# Fitting a nanobody to a fungal CENP-V/GFA domain protein

How does a binder grip a surface that mixes exposed strands, charged side chains and a proline-rich tail? Nonpolar patches need covering, yet every polar group buried along the way gives up water and needs a new partner. This site, on a CENP-V/GFA domain-containing protein from Xylariales, poses that problem to a nanobody.

Target sequence: MSTRTGSCLCGSIKVVIQGAPVSTNICHCTSCQKSTGAAFASLAAFKASEITYTESEPSILKTYDDTSSESGRLVKRKFCGRCGSPVGGSREGFEEFSIVPIGILEGDKSDLKPPVELFHKSKIDWIPTLEGSQLFETLPPTP

Starting nanobody: EVQLVESGGGVVQPGGSLRLSCVASRISIKGYDIAWYRQTPGNQRDWLATILSDGIANYADSVKGRFTVSRDNAKNTVYLQMNSLRPEDTALYYCRDLYDGYWGQGTLVTVSS

The predicted pose of the binder on its target:
Amino acid sequence: MSTRTGSCLCGSIKVVIQGAPVSTNICHCTSCQKSTGAAFASLAAFKASEITYTESEPSILKTYDDTSSESGRLVKRKFCGRCGSPVGGSREGFEEFSIVPIGILEGDKSDLKPPVELFHKSKIDWIPTLEGSQLFETLPPTP
Amino acid sequence: EVQLVESGGGVVQPGGSLRLSCVASRISIKGYDIAWYRQTPGNQRDWLATILSDGIANYADSVKGRFTVSRDNAKNTVYLQMNSLRPEDTALYYCRDLYDGYWGQGTLVTVSS
Repeated sequence: MSTRTGSCLCGSIKVVIQGAPVSTNICHCTSCQKSTGAAFASLAAFKASEITYTESEPSILKTYDDTSSESGRLVKRKFCGRCGSPVGGSREGFEEFSIVPIGILEGDKSDLKPPVELFHKSKIDWIPTLEGSQLFETLPPTP
Repeated sequence: EVQLVESGGGVVQPGGSLRLSCVASRISIKGYDIAWYRQTPGNQRDWLATILSDGIANYADSVKGRFTVSRDNAKNTVYLQMNSLRPEDTALYYCRDLYDGYWGQGTLVTVSS
């Protein structure tokens, strides 16, 4: 059994994850750039039933219902109401998983290296791609 | 649209083994993360394992050490090797792509004494 912990910048939200990651990816989409304030998001999916958020005070964990995704799926983005840190989210149709930006997690993250970079069309040009990753314009194509 | 077809289910004694297959069509599975789930009556489908596009596998604690997921990109197929089967492993087993969310039809595994 693997256990990992994390927190927002100010510590008001803590997360405990009891289980292995389901999948990992880099996302270059503009929504991920905006929601993180970074050049891309580095994300890991975990079973939602194995993740616990705790708040230092009521209602400090905020959710934004993001309807702007190119896939048309609702994305619920969780963030700290005190410091603004993105701390998680979920995607319509995949609610059994929680999507966590790996930067809030403590400890070793070598098992979270992503094999896939999504939304490459929106990648900032001076950001290199990871060696060996599969690159997609948006999401993996169907025929 | 993506099409996934599971096969290899059947009846097996406790302690036995089965190998399930998930054959994809209308995509190359190269580049896809594919997951296995199972469902017992009255319950939601439960995630068991993911095989990432690069071949790294991740497992739920309930099956780790007994189940092995693998991929053969040339055959467009993902496998689930199930060993040391127990009666509680009796379920309908599904594969699913983790990008578009399409499900296979399921294949039944029955572990009976």

All structures and binding effects here are computed, not measured. Numbering runs sequentially along each chain rather than following an antibody scheme. Mutations are always in the nanobody, and each mutant is built from and compared with the reference, the best design so far.

## 1. D54N

Problem: If D54N goes into the binder, is the complex more or less stable?

Solution: Much less stable, by prediction. In CDR2, Asp54 rests against the target's Pro115. Asparagine is nearly the same shape but uncharged, and the mutant cannot be placed reliably on the target. The charge may matter, although a proline contact does not explain why.

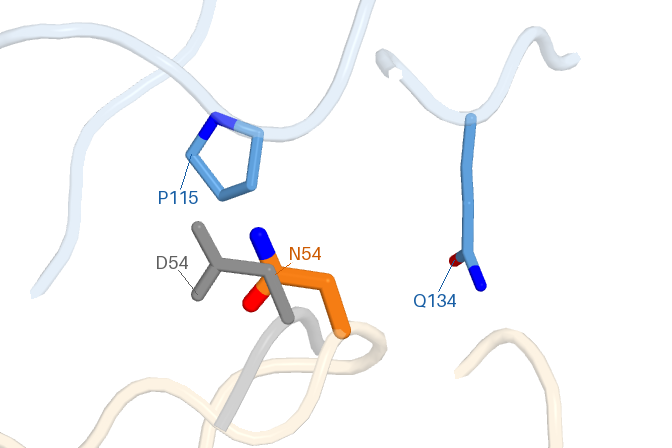
D54N near the target's Pro115 and Gln134, with the old side chain gray, the new one orange and target residues blue. Dashes in these pictures mark polar contacts in a single prediction; only those that persist from model to model count as bonds in the text.

## 2. R96Y

Problem: Does R96Y leave the nanobody binding better or worse than the reference?

Solution: Far worse, the prediction says. Arg96 in CDR3 forms a salt bridge with the target's Glu96, hydrogen-bonds to its Gly93 backbone and lies against its Phe94. The mutant has no trustworthy bound arrangement, plausibly because tyrosine offers neither the positive charge nor the flexible reach.

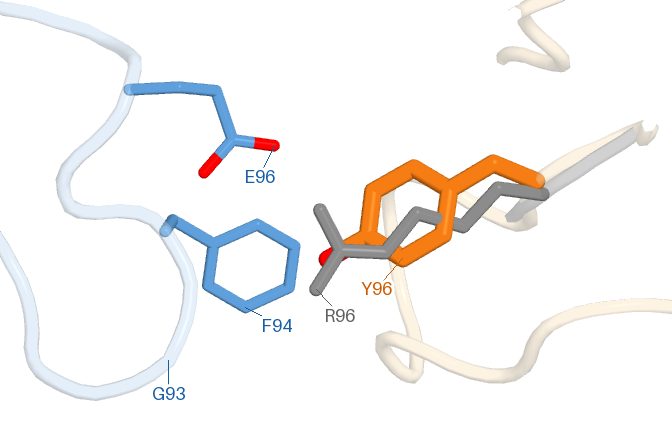
R96Y laid onto the earlier design's pose, beside the target's Gly93, Phe94 and Glu96.

## 3. D100Y

Problem: Is D100Y an upgrade?

Solution: Yes, a large predicted upgrade. Asp100 in CDR3 holds the target's Arg73 only through its own backbone. Tyrosine keeps that hydrogen bond, adds another to the backbone of the target's Pro140, and settles against Leu139 and Thr142. The neighboring binder residue Tyr99 also gains contact with the target's Leu118. A ring with a hydroxyl seems well suited to a tail offering both nonpolar surface and backbone partners. This mutant becomes the reference.

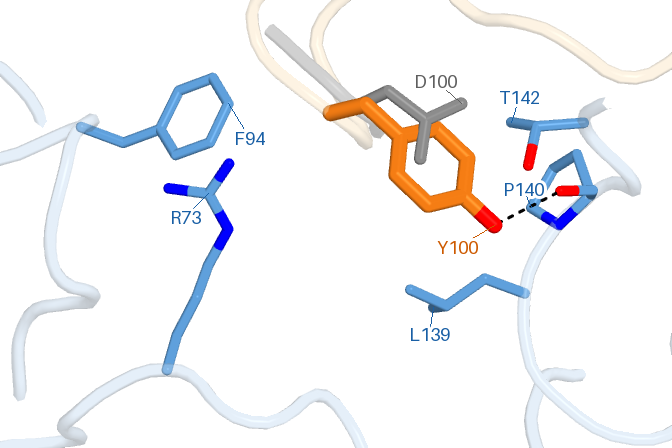
D100Y with the target's Arg73, Phe94, Leu139, Pro140 and Thr142.

## 4. G31Y+Y102W

Problem: Is G31Y+Y102W worth synthesizing if the goal is tighter binding?

Solution: Likely so, since predicted binding improves. Gly31 in CDR1 only grazes the target, whereas tyrosine reaches its Phe136 and Pro141, natural partners for an aromatic ring. In CDR3, Tyr102 has no consistent contact, but the larger tryptophan meets the target's Thr142. Either mutation could supply the gain, and both enter the reference.

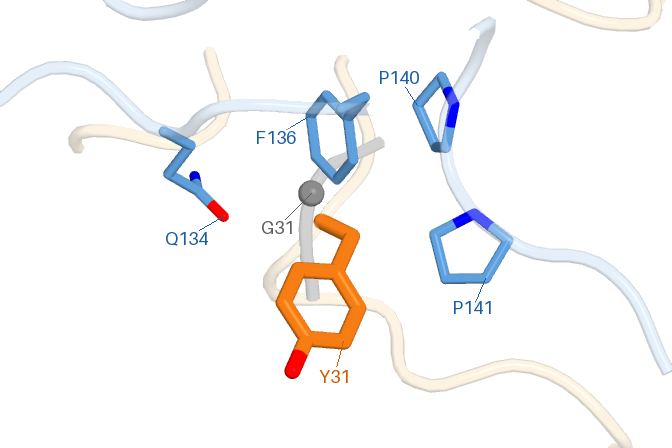
G31Y with the target's Gln134, Phe136, Pro140 and Pro141.

## 5. Y31F

Problem: Is Y31F expected to increase affinity?

Solution: No, little change is expected. Phenylalanine lacks the hydroxyl but covers the target's Phe136 and Pro141 just as tyrosine does, suggesting that the ring makes this contact. The reference keeps Tyr31.

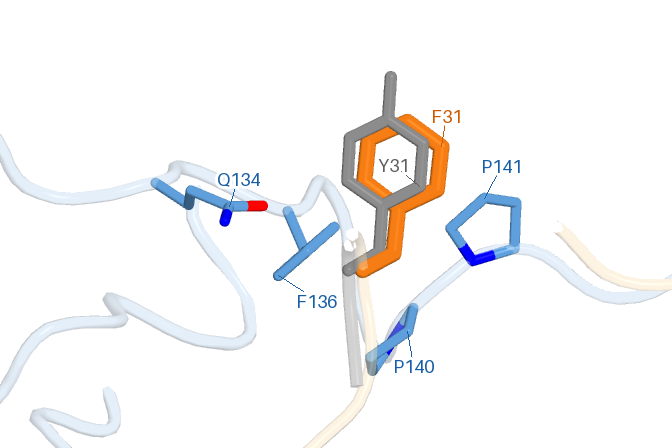
Y31F with the target's Gln134, Phe136, Pro140 and Pro141.

## 6. D33Y+W102Y

Problem: Would D33Y+W102Y bind any differently from the reference?

Solution: Essentially no differently, as modelled. Asp33 in CDR1 merely brushes the target's Ser23. Tyrosine fits against Ser23, Pro115 and Val116 and hydrogen-bonds to the Thr24 backbone, while the binder's Tyr99 gains a hydrogen bond to the target's Asn25. Meanwhile, restoring tyrosine at binder position 102 nearly gives up the target's Thr142. A gain and a loss may cancel, or both may be small. Neither mutation is kept.

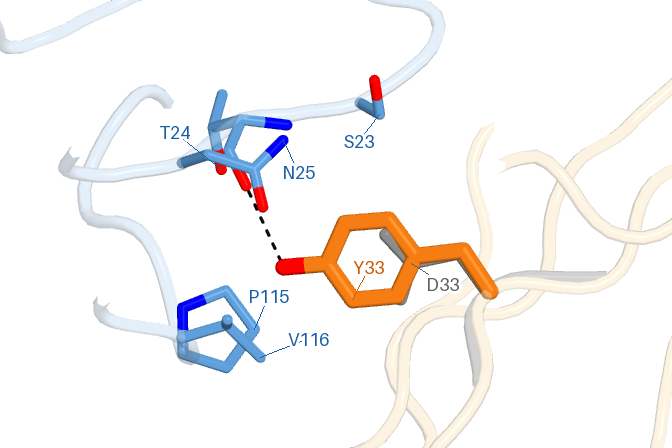
D33Y with the target's Ser23, Thr24, Asn25, Pro115 and Val116.

## 7. L98P

Problem: With L98P in the binder, is the complex more or less stable?

Solution: Far less stable in the prediction. Leu98 in CDR3 leans on the target's Phe97, and its backbone hydrogen-bonds to Arg91. With proline, no dependable binding position emerges. Proline restricts the backbone and lacks an amide hydrogen, so it probably disrupts this stretch of loop.

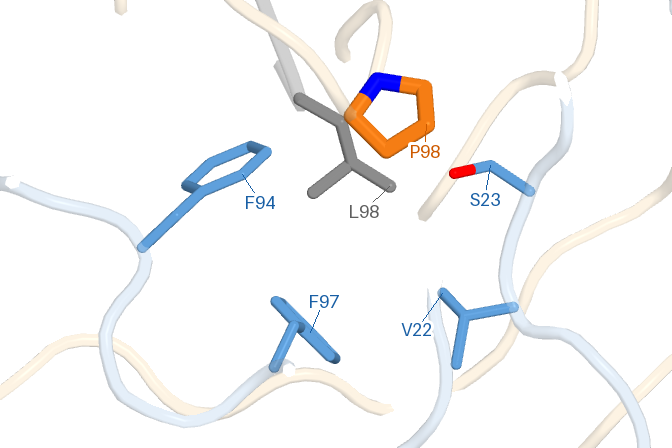
L98P with the target's Val22, Ser23, Phe94 and Phe97.

## 8. S53D+Y99W

Problem: Does S53D+Y99W bind better or worse than the reference?

Solution: It is predicted to bind much worse. Ser53 in CDR2 hydrogen-bonds to the target's Gln134. Aspartate loses that bond and hovers near Pro115, Val116 and Phe136, poor company for a charge. In CDR3, tryptophan keeps Tyr99's contacts with the target's Arg91, Leu118 and Pro140 and adds Asn25. The binder's Tyr31 and Tyr100 gain contacts too, so more touching need not mean a better design. Aspartate is a plausible culprit, but the pair cannot be separated.

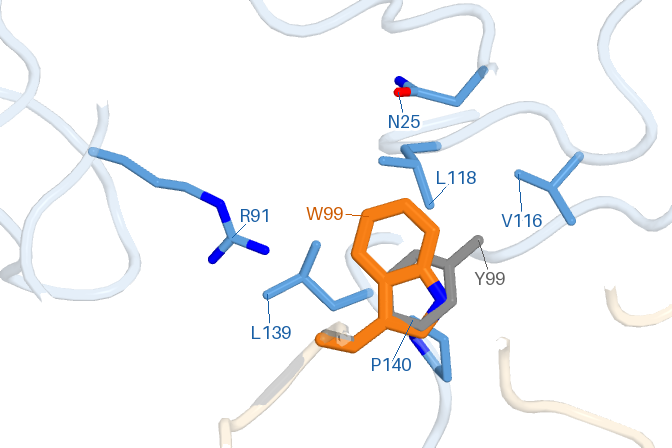
Y99W with the target's Asn25, Arg91, Val116, Leu118, Leu139 and Pro140.

## 9. D33N+Y99M

Problem: Is D33N+Y99M an upgrade?

Solution: No, a steep predicted downgrade. Asn33, like aspartate, only skims the target's strand around Ser23. Met99 keeps the backbone bond to the target's Arg91, still meets Leu118 and Pro140, and adds Leu139. The binder's framework Tyr37 loses its close fit against the target's Glu96. Perhaps a flexible chain replaces a flat ring poorly, but these contacts hardly account for the drop or reveal which mutation causes it.

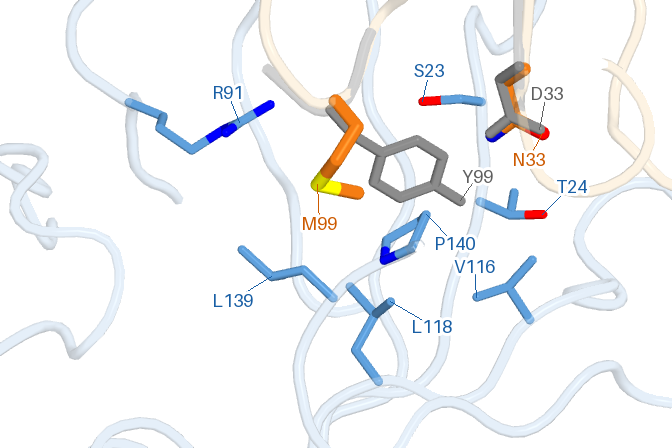
Y99M and D33N with the target's Ser23, Thr24, Arg91, Val116, Leu118, Leu139 and Pro140.

## 10. D33E

Problem: Is D33E worth making for tighter binding?

Solution: Probably not, as computed binding looks unchanged. Glutamate extends the acid by one carbon yet still makes only glancing contact with the target's Ser23 and Thr24. The binder's Tyr31 slips from the target's Pro141 without evident cost. The reference stands.

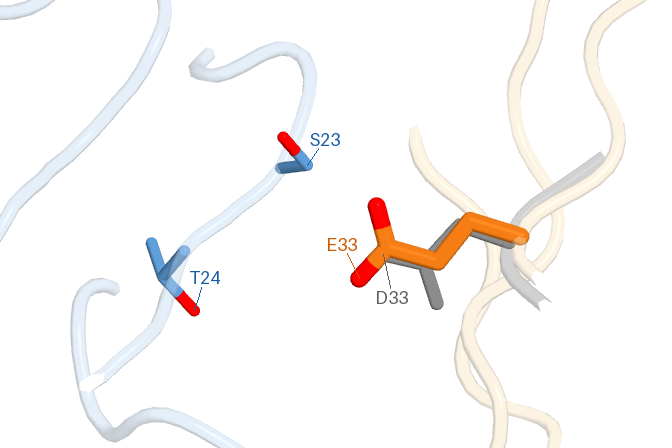
D33E with the target's Ser23 and Thr24.

## 11. D33Y+S53T

Problem: Should we expect D33Y+S53T to increase affinity?

Solution: Yes, an increase is expected. Tyr33 again bridges the target's Ser23, Pro115 and Val116 and bonds to the Thr24 backbone, while the binder's Tyr99 touches and hydrogen-bonds to the target's Asn25. Thr53 preserves serine's bond to the target's Gln134 and, with its extra methyl, now presses against Val116 and Gln134. Compared with mutant 6, this design both retains Trp102 and adds Thr53, so no single mutation earns the credit. The pair joins the reference.

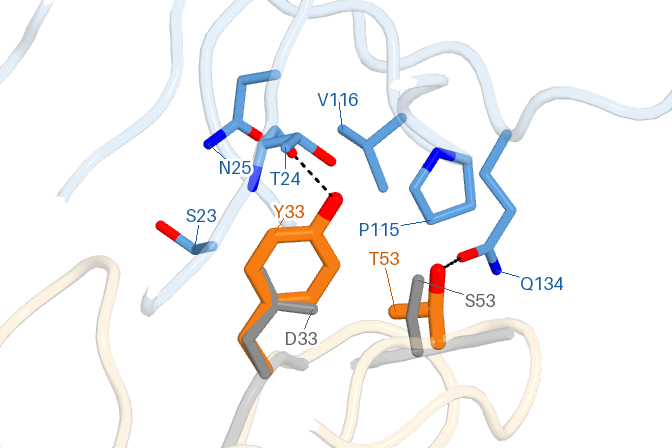
D33Y and S53T with the target's Ser23, Thr24, Asn25, Pro115, Val116 and Gln134.

## 12. Y100W+G101L

Problem: Would Y100W+G101L change how the nanobody binds?

Solution: Yes, it is predicted to bind more weakly. Trp100 keeps tyrosine's contacts with the target's tail but loses the backbone bond to Arg73. Leu101 reaches the target's Gly93 and Phe94, where glycine scarcely made contact. The binder's Leu98 also gains Phe94, but its Arg96 loses that contact, and its Tyr99 loses the backbone bond to the target's Arg91. Added bulk, or the loss of glycine's flexibility, may shift CDR3.

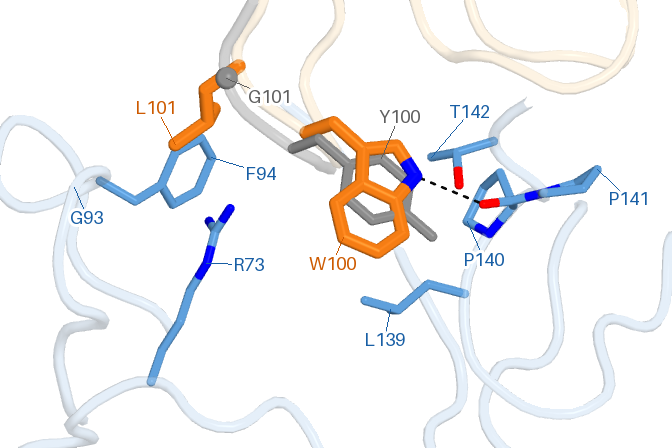
Y100W and G101L with the target's Arg73, Gly93, Phe94, Leu139, Pro140, Pro141 and Thr142.

## 13. L52P+Y100P

Problem: Would L52P+Y100P make the complex more or less stable?

Solution: Much less stable, according to the prediction. Leu52 in CDR2 spans the target's Ser23 and Pro115, while Tyr100 links its Arg73 and tail. The double mutant yields no credible bound structure. Each proline removes a contacting side chain and constrains a loop, so either could be responsible.

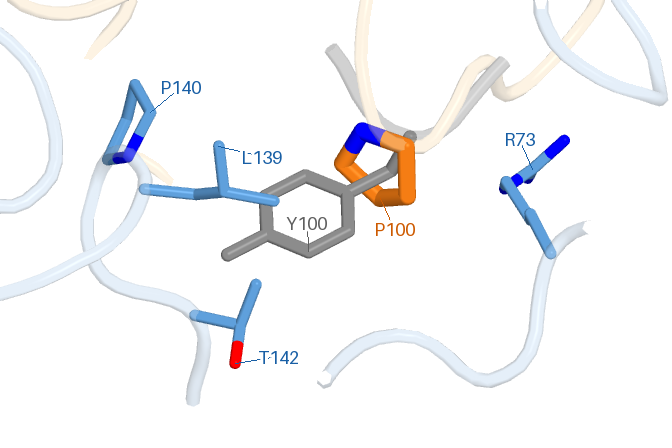
Y100P laid onto the earlier design's pose, beside the target's Arg73, Leu139, Pro140 and Thr142.

## 14. Y33F+N58W

Problem: Does Y33F+N58W bind better or worse than the reference?

Solution: Neither; predicted binding is about equal. Phe33 keeps the ring contacts but cannot bond to the target's Thr24 backbone, and the binder's Tyr99 loses hold of the target's Asn25. In CDR2, Asn58 touches only the target's Pro21, while tryptophan stretches from Pro21 to Thr24. That wider coverage may offset the lost hydrogen bonds. The reference is unchanged.

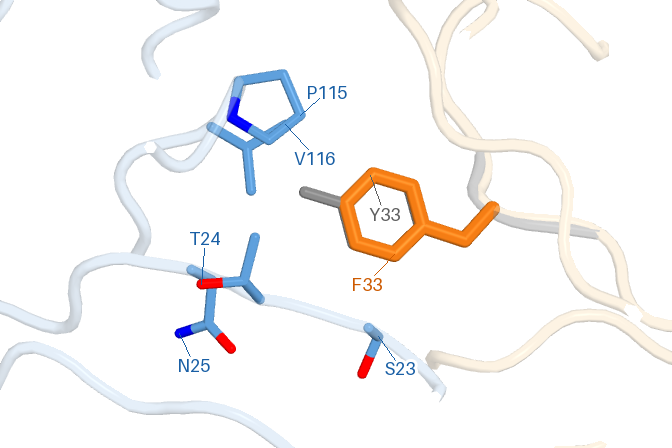
Y33F with the target's Ser23, Thr24, Asn25, Pro115 and Val116.

## 15. Y59F+Y99F

Problem: Is Y59F+Y99F an upgrade?

Solution: No, more of a predicted sidegrade. Either ring at CDR2 position 59 sits at the fringe of the target's Ala20. Phe99 gives up the target's Asn25 but retains Leu118, Pro140 and the backbone bond to Arg91. The binder's Ile27 also loses the target's Pro143. The hydroxyl of Tyr99 appears dispensable, and the reference stays.

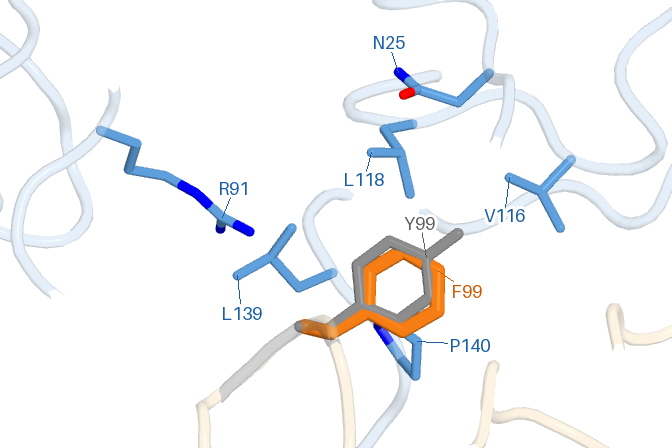
Y99F with the target's Asn25, Arg91, Val116, Leu118, Leu139 and Pro140.

## What this target wants

The best design is mutant 11, which carries G31Y+D33Y+S53T+D100Y+Y102W and is predicted to bind far better than the start, with a confidently modelled interface.

Final nanobody: EVQLVESGGGVVQPGGSLRLSCVASRISIKYYYIAWYRQTPGNQRDWLATILTDGIANYADSVKGRFTVSRDNAKNTVYLQMNSLRPEDTALYYCRDLYYGWWGQGTLVTVSS

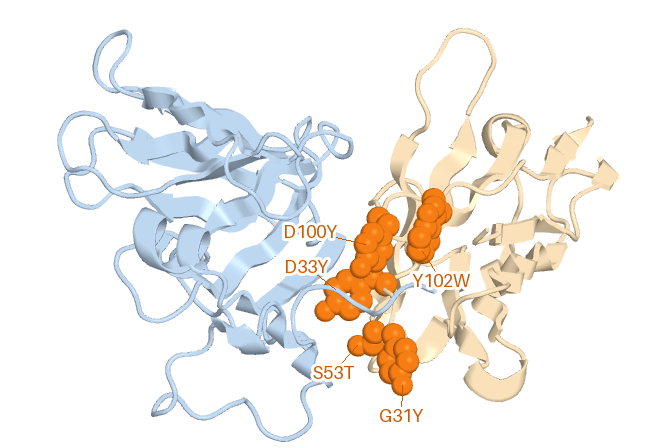
The final complex, with the target pale blue, the binder pale orange and side chains that differ from the start as orange spheres.

The predictions favor aromatic cover for the target's tail, from Phe136 to Thr142. Tyrosine at binder position 100 is the clearest single gain. Positions 31 and 99 accept tyrosine or phenylalanine, and the favored design has tryptophan at 102. Near the target's Val116, the predictions favor Tyr33 together with Thr53, combining nonpolar contact with hydrogen bonds.

They also favor keeping the binder's Arg96 opposite the target's Glu96, along with Asp54, Leu98 and the CDR3 backbone bonds to the target's Arg73 and Arg91. The binder's Tyr32, Tyr37, Asp46 and Trp47 contact the target as well, though their importance is untested.

Avoid proline in the contacting loops, and be wary of crowding binder positions 100 and 101. Aspartate at 53 and tryptophan or methionine at 99 are also suspect, although each appears only within a pair predicted to bind much worse.